# Designing a minibinder for a PPC domain-containing protein

The target is a PPC domain-containing protein from the Parcubacteria group.

Target sequence: MKSFPLSRGEWLVRLDEGEEAVAALMLFVRTKRLRGATFYGQGSLKNPVLAYYDLKKKRYLERQFHGLYEAVGMTGNLAMLGGAPALHCHLVIGDRSLKTHAGHLVRGAAGGTLEVVLRTTRPLRRARDAQTGLNVIL

Starting binder: MDEIDRIYLELLLEAYDAARAGKYTKDALKKRIKEMAFNLKNPKDKKDFVREIEVFVDDKIFQ

Predicted structure:
């Protein structure tokens, strides 16, 4: 993983082949001591796991994908949950036939590269919302 | 990347993989932090590792 300053409070974070995307971004936000941010990116992912939140059942339905995918669009934010940083990330992937799947990013390793632009915000907080069962921005 | 950050990443990835495999517990994480972060001089760093990694695992596995 390598980072490049773009402007004050903004970086391009390059993930290299085999780096787990969520863990690498967690390391970046910890190193910079960030308490709020937005980010977007693109590249490729290996073996991603995506999830869909069923609001009625209040649980995630996960799907494991196998092989290399285009990371067509990754979007997310950083907020504090119980005093620790927590990432919330959604992803659109494309297969070799250019068909798409999308959902909450659970895990995935950078395929060739993943390029993430991250911009700091004011501190943001999340907490569990009993009505939805989700950790929502406060 | 300094030594503290490398230890954090290793612990985070290890805890995450174990949690996905159904093998890691909170006590196992605390033990690994003691083993890998033994030589860290600032006790706040160890405390921060426990809190941050537990929240990360709970947030990702529960979601």
């Amino acid at each position: 993983m390598k980072s490049f300053p773009l402007s004050r409070g903004e970086w391009l974070v390059r993930l290299d082949e085999g780096e787990e995307a969520v863990a690498a971004l967690m390391l970046f936000v910890r190193t910079k001591r960030l308490r709020g941010a937005t980010f977007y990116g693109q590249g490729s992912l290996k073996n991603p796991v995506l999830a869909y939140y069923d609001l009625k059942k209040k649980r995630y339905l996960e799907r494991q994908f196998h092989g290399l995918y285009e990371a067509v669009g990754m979007t997310g934010n950083l907020a504090m949950l119980g005093g620790a940083p927590a990432l919330h990330c959604h992803l659109v992937i494309g297969d070799r036939s250019l068909k798409t799947h999308a959902g909450h990013l659970v895990r995935g390793a950078a395929g060739g590269t993943l390029e993430v632009v991250l911009r700091t915000t004011r501190p943001l907080r999340r907490a569990r919302d009993a009505q939805t069962g989700l950790n929502v921005i406060l | 990347m300094d030594e503290i950050d490398r230890i954090y990443l290793e612990l985070l990835l290890e805890a995450y993989d174990a949690a996905r495999a159904g093998k890691y517990t909170k006590d196992a994480l605390k033990k690994r932090i003691k083993e890998m972060a033994f030589n860290l001089k600032n006790p706040k760093d160890k405390k921060d590792f426990v809190r941050e990694i537990e929240v990360f695992v709970d947030d990702k596995i529960f979601q």

All structures and binding outcomes here are computed rather than measured, so treat them as plausible estimates.

## Helices 1 and 3 and the binder's tail

Suppose the starting binder has glycine in place of Asp5, methionine in place of Arg51 and leucine in place of Phe56. Is it predicted to bind more poorly?

Result: Yes, much more poorly. Originally, Asp5 rests on target Leu27, Phe56 covers target Val22 and Met26, and Arg51 grazes a target loop. The mutant cannot be placed reliably, so lost packing is only a possible cause.

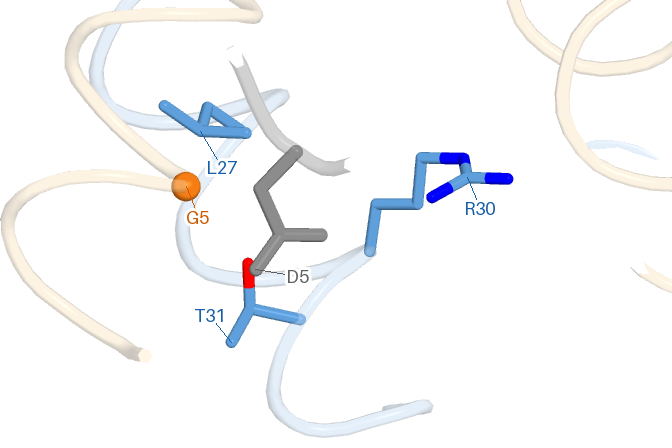
Glycine in place of Asp5 near target Leu27, Arg30 and Thr31, with the old residue gray, the new orange and the target's blue. Here and below, any dashes link polar atoms that lie close in one sampled model; the text follows the consensus of the predictions, so the two can differ.

True or false: threonine in place of Val55, with histidine in place of Gln63, strengthens predicted binding.

Result: False; it weakens greatly, leaving no dependable model of the complex. Val55 normally meets target Leu81 and Ala84, and Gln63 meets target Tyr60. Threonine's hydroxyl may suit the nonpolar patch poorly, though neither replacement is isolated.

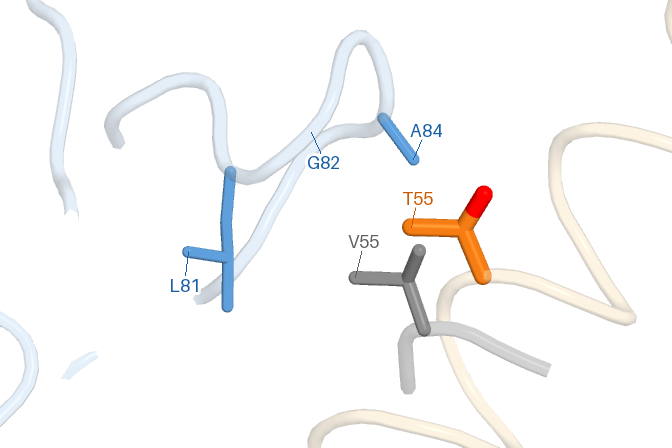
Threonine in place of Val55, beside target Leu81, Gly82 and Ala84.

Does phenylalanine in place of Tyr16, with alanine in place of Asn39, improve predicted affinity?

Result: No, it drops sharply. Tyr16 lies against target Val106 and Arg107 and hydrogen-bonds to the former's backbone, while Asn39 has no lasting target contact. Phenylalanine lacks tyrosine's hydroxyl, but with the mutant's placement uncertain, the contacts establish no cause.

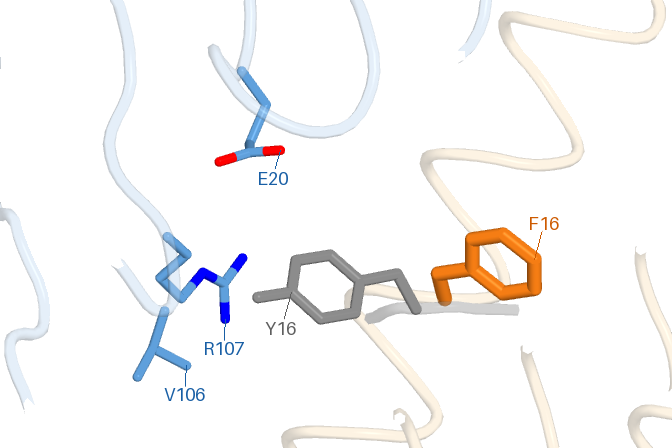
Phenylalanine in place of Tyr16, near target Glu20, Val106 and Arg107.

Are glutamate in place of Asp5, proline in place of Asp17 and lysine in place of Arg20 together predicted to favour binding?

Result: No, they are highly unfavourable, and no clear binding mode emerges. Beforehand, Asp17 and Arg20 form salt bridges with target Arg107 and Glu62, respectively. The glutamate and lysine preserve charge, whereas proline removes one and could distort helix 1.

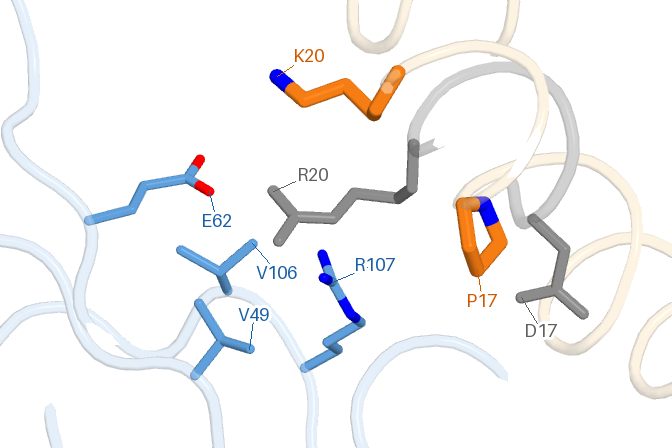
Lysine in place of Arg20 and proline in place of Asp17, with target Glu62 and Arg107.

Suppose the binder has glutamine in place of Phe49 and arginine in place of Gln63. Is poorer binding expected?

Result: Yes, far poorer, so the starting binder remains the best design so far. Phe49 leans on target Arg30, and Gln63 on target Tyr60. Either contact might be disturbed, but the mutant's arrangement is too uncertain to tell.

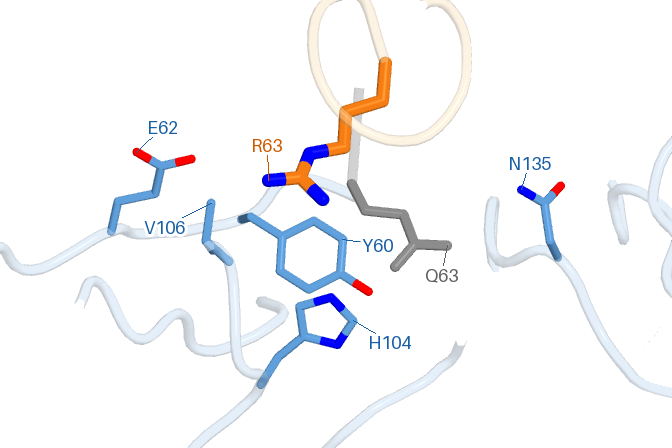
Arginine in place of Gln63, near target Tyr60, Glu62 and His104.

True or false: lysine in place of Ala19, with histidine in place of Gln63, strengthens modelled binding.

Result: True, it improves, and both replacements are carried forward. Where Ala19 has no steady partner, Lys19 forms a salt bridge with target Glu62, while binder Arg20 loses its own. His63 keeps the packing against target Tyr60 and adds a hydrogen bond to that same glutamate. Better pairing with this acidic spot may explain the gain, though neither replacement can claim it alone.

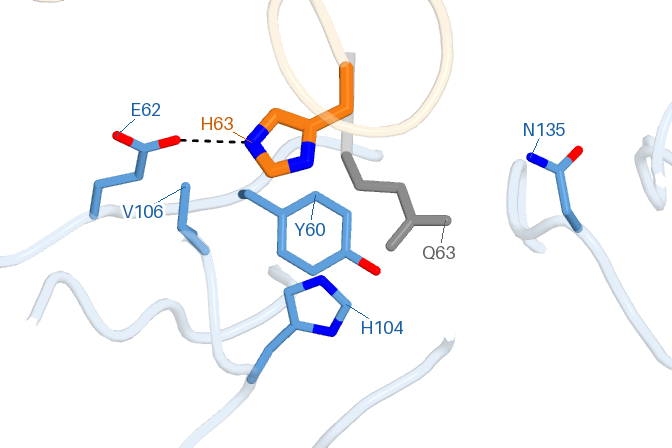
Histidine in place of Gln63, near target Tyr60, Glu62 and His104.

## Around the target's helix

Does histidine in place of Arg51, with methionine in place of Phe56, improve the computed affinity of the best design so far?

Result: No, it falls steeply, with no trustworthy bound structure. Before the change, Arg51 hydrogen-bonds to the backbone of target Gly83, and Phe56 presses against target Met26. Histidine may lack the reach, and flexible methionine may substitute poorly for a flat ring.

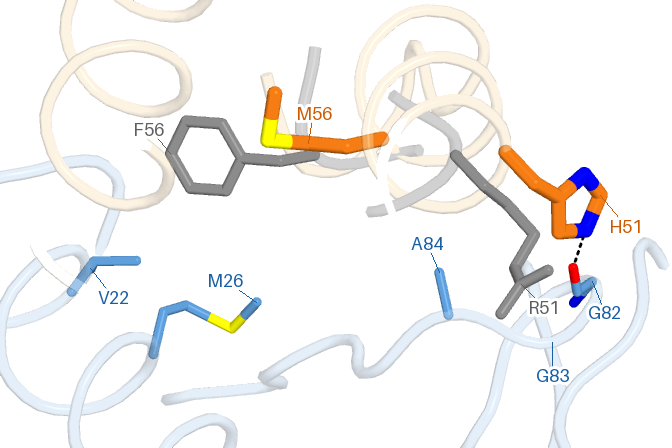
Histidine in place of Arg51 and methionine in place of Phe56, with target Val22, Met26 and Gly83.

Are tryptophan in place of Asp5, glutamate in place of Tyr8 and tyrosine in place of Leu13 favourable for predicted binding?

Result: No, strongly unfavourable. Asp5 now pairs with target Arg30, Tyr8 spans target Met26, Leu27 and Arg30, and Leu13 touches target Glu20. The mutant's contacts are unresolved, but removing a salt bridge and putting charge against nonpolar side chains could both be costly.

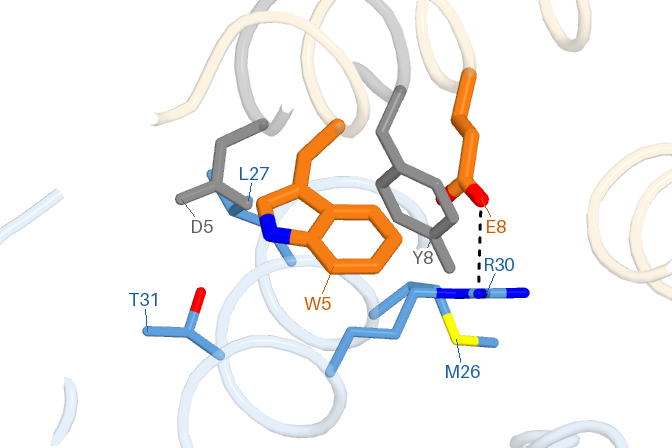
Tryptophan in place of Asp5 and glutamate in place of Tyr8, facing target Met26, Leu27 and Arg30.

Suppose arginine is present in place of Met1, and aspartate in place of Glu52. Does predicted binding suffer?

Result: Yes, severely, and the mutant finds no convincing position. Met1 only brushes target Leu27, but Glu52 forms a salt bridge with target Arg30 and lies against target Ala84. Aspartate keeps the charge yet may be too short to do both.

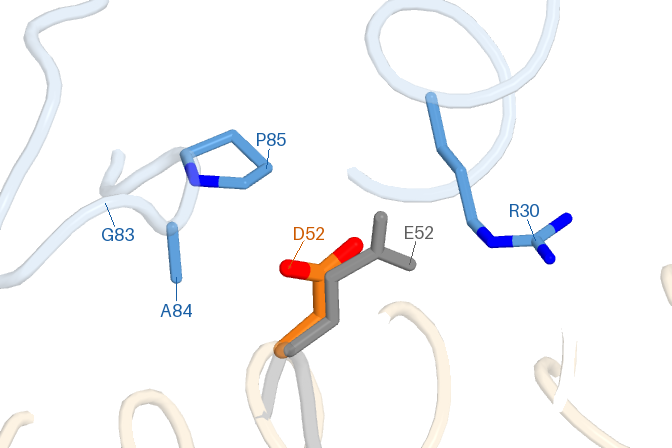
Aspartate in place of Glu52, near target Arg30, Ala84 and Pro85.

## Along the target's strands

True or false: lysine in place of Leu13, phenylalanine in place of Tyr16 and tyrosine in place of Lys60 strengthen predicted binding.

Result: False; it gets weaker. Lys13 loses leucine's contact with target Glu20, and Phe16 gives up target Val106 while gaining target Val22. The new tyrosine packs broadly and keeps lysine's hydrogen bond to the target Leu105 backbone, but not those to target Leu87 and His104. The added packing apparently fails to offset the losses.

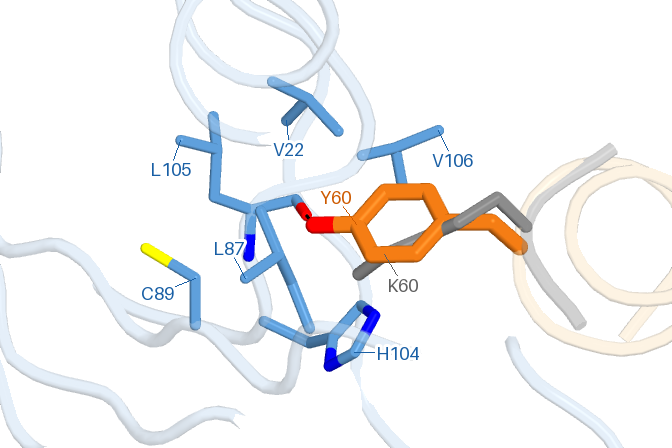
Tyrosine in place of binder Lys60, among target Val22, Leu87, Leu105 and Val106.

Does alanine in place of Lys19, with arginine in place of His63, raise expected affinity?

Result: No, it drops greatly. Both positions lose their bonds to target Glu62, and Arg63 leaves target Tyr60 to skim target Gly133 and Asn135. Binder Arg20 regains its bridge to the glutamate, apparently without compensating. Both mutants with Arg63 fare badly, suggesting a poor fit, although it is never tested alone.

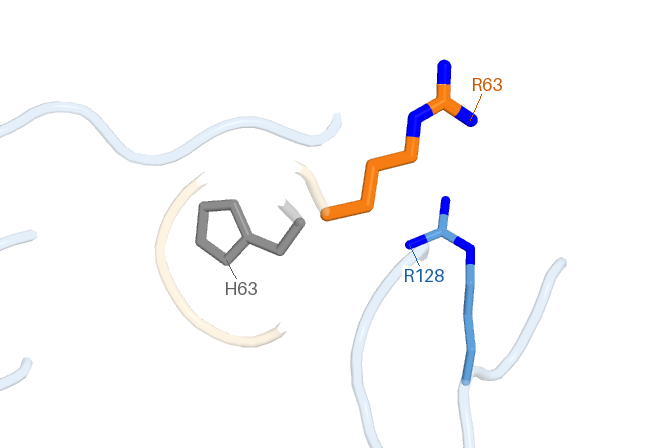
Arginine in place of His63, shown with target Arg128.

Is leucine in place of Glu52, with isoleucine in place of Lys60, a favourable change for modelled binding?

Result: No, a very unfavourable one, with no reliable docking. Leucine cannot reproduce the salt bridge to target Arg30, nor isoleucine the hydrogen bonds to target His104 and the backbones of target Leu87 and Leu105. Losing these polar links plausibly matters.

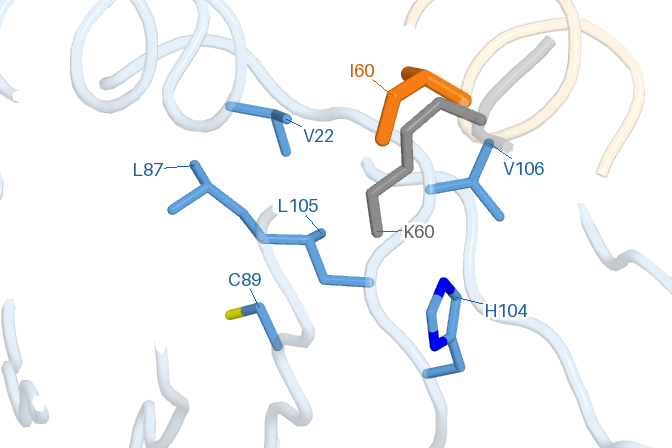
Isoleucine in place of Lys60, near target Leu87, His104 and Leu105.

Suppose the binder carries glycine in place of Tyr16 and proline in place of Glu52. Is it predicted to be a poorer binder?

Result: Yes, far poorer, and its placement is doubtful. Glycine removes the ring lying against target Glu20, Val106 and Arg107, while proline removes a charged partner of target Arg30. Both also tend to destabilise helices, which may compound the damage.

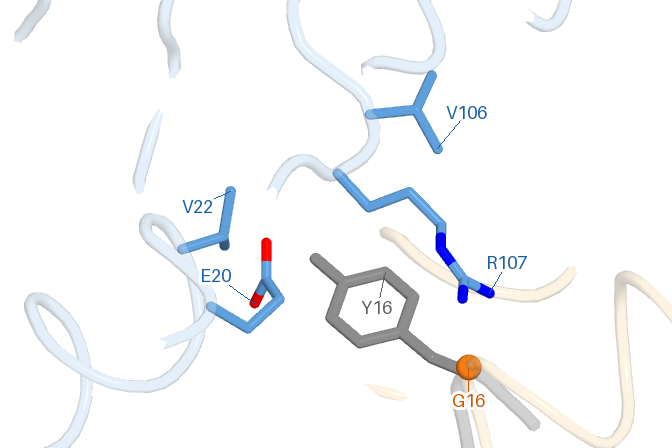
Glycine in place of Tyr16, opposite target Glu20, Val106 and Arg107.

True or false: glutamine in place of Met1, aspartate in place of Arg20 and tryptophan in place of Glu52 strengthen computed binding.

Result: False; it becomes much weaker, with no well-defined complex. Aspartate should relieve the repulsion between binder Arg20 and target Arg107, and Met1 has little contact to lose. Any benefit may be outweighed by bulky tryptophan removing Glu52's salt bridge to target Arg30.

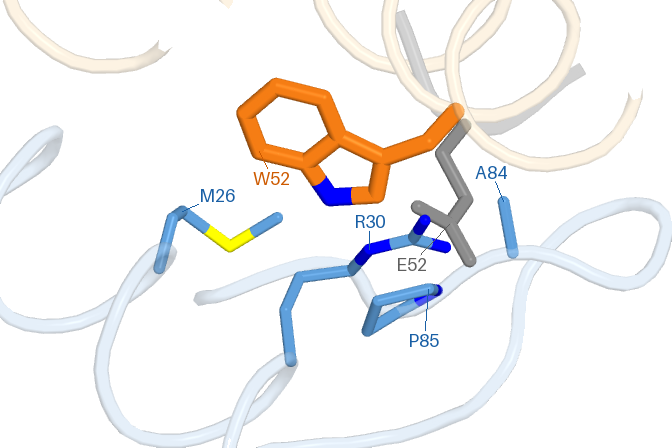
Tryptophan in place of Glu52, beside target Met26, Arg30 and Ala84.

Do arginine in place of Lys19, leucine in place of Phe56 and methionine in place of Lys60 improve predicted affinity?

Result: No, it declines sharply. Arginine preserves the charge facing target Glu62, but leucine offers target Met26 less surface, and methionine cannot donate lysine's side-chain hydrogen bonds. These are tentative explanations, since the mutant's orientation is unsettled.

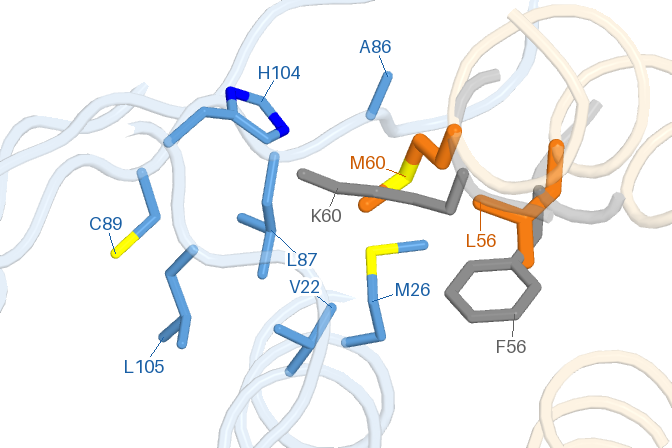
Methionine in place of Lys60 and leucine in place of Phe56, with target Met26, Leu87 and Leu105.

Is glutamate in place of Asp17, with glutamine in place of Lys60, expected to favour binding?

Result: Yes, strongly, and this mutant becomes the best design so far. Glu17, like aspartate, hardly reaches target Arg107. Gln60 gives up lysine's bonds to target Leu87 and His104, but nestles against target Val22 and hydrogen-bonds to the backbones of target Leu105 and Val106. Binder Leu9 and His63 also gain packing. An amide can both donate and accept hydrogen bonds, which probably suits this strand, though its effect is not isolated.

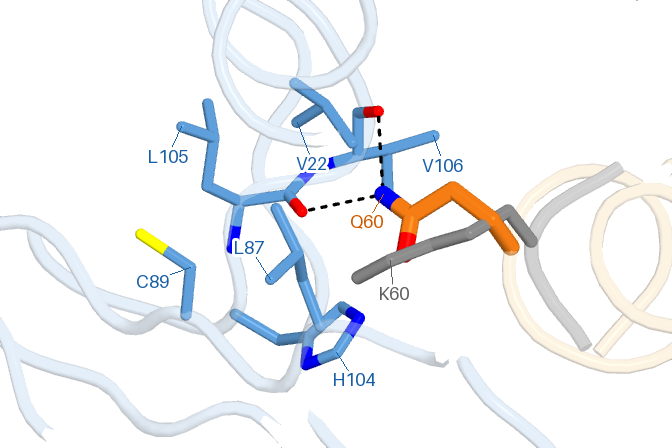
Glutamine in place of Lys60, near target Val22, Leu105 and Val106.

Suppose this design has phenylalanine in place of Tyr16, glutamate in place of Ala28 and leucine in place of Phe49. Is predicted binding poorer?

Result: No, it is better, and all three are kept. Phe16 trades packing and a hydrogen bond with target Val106 for nonpolar contact with target Val22, retaining target Glu20 and Arg107. Position 28 still has no steady contact, position 49 still just grazes target Arg30, and Lys19 loses its salt bridge. The contacts do not clearly explain the gain, and the earlier setbacks with Phe16 suggest that accompanying residues matter.

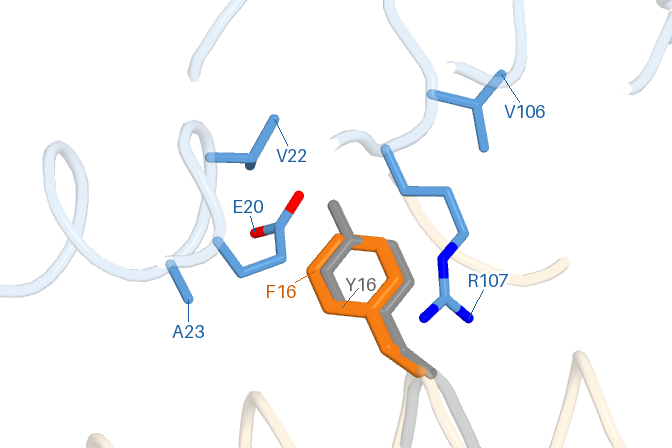
Phenylalanine in place of Tyr16, beside target Glu20, Val22 and Arg107.

## The whole interface

This last mutant is the best overall, predicted to bind far better than the starting binder.

Final sequence: MDEIDRIYLELLLEAFEAKRAGKYTKDELKKRIKEMAFNLKNPKDKKDLVREIEVFVDDQIFH

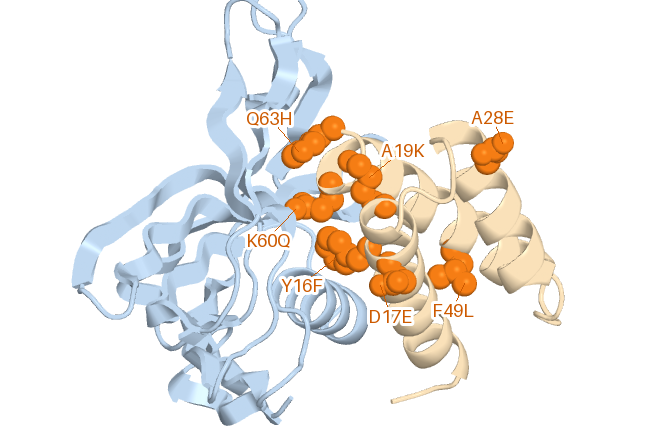
The final complex, with the target pale blue, the binder pale orange and side chains that differ from the start as orange spheres.

On binder helix 1, the predictions favour hydrophobic side chains at positions 8, 9 and 12 against target Ala23, Met26 and Leu27, leucine at 13 beside target Glu20, and an aromatic ring at 16. Acidic Asp5 and Glu52 pair with target Arg30.

On helix 3, they favour nonpolar Val55 against target Leu81 and Ala84, aromatic Phe56 against target Met26, Asp59 bonding to target Asn135, and a neutral amide at 60 for the backbone of target Leu105 and Val106. At the tail, histidine suits target Tyr60 and Glu62.

Because every mutant combines replacements, individual blame is uncertain, but the predictions discourage glycine or proline in the contacting helices, any tested replacement of Glu52 or Phe56, hydrophobic side chains at 60, and arginine at 63.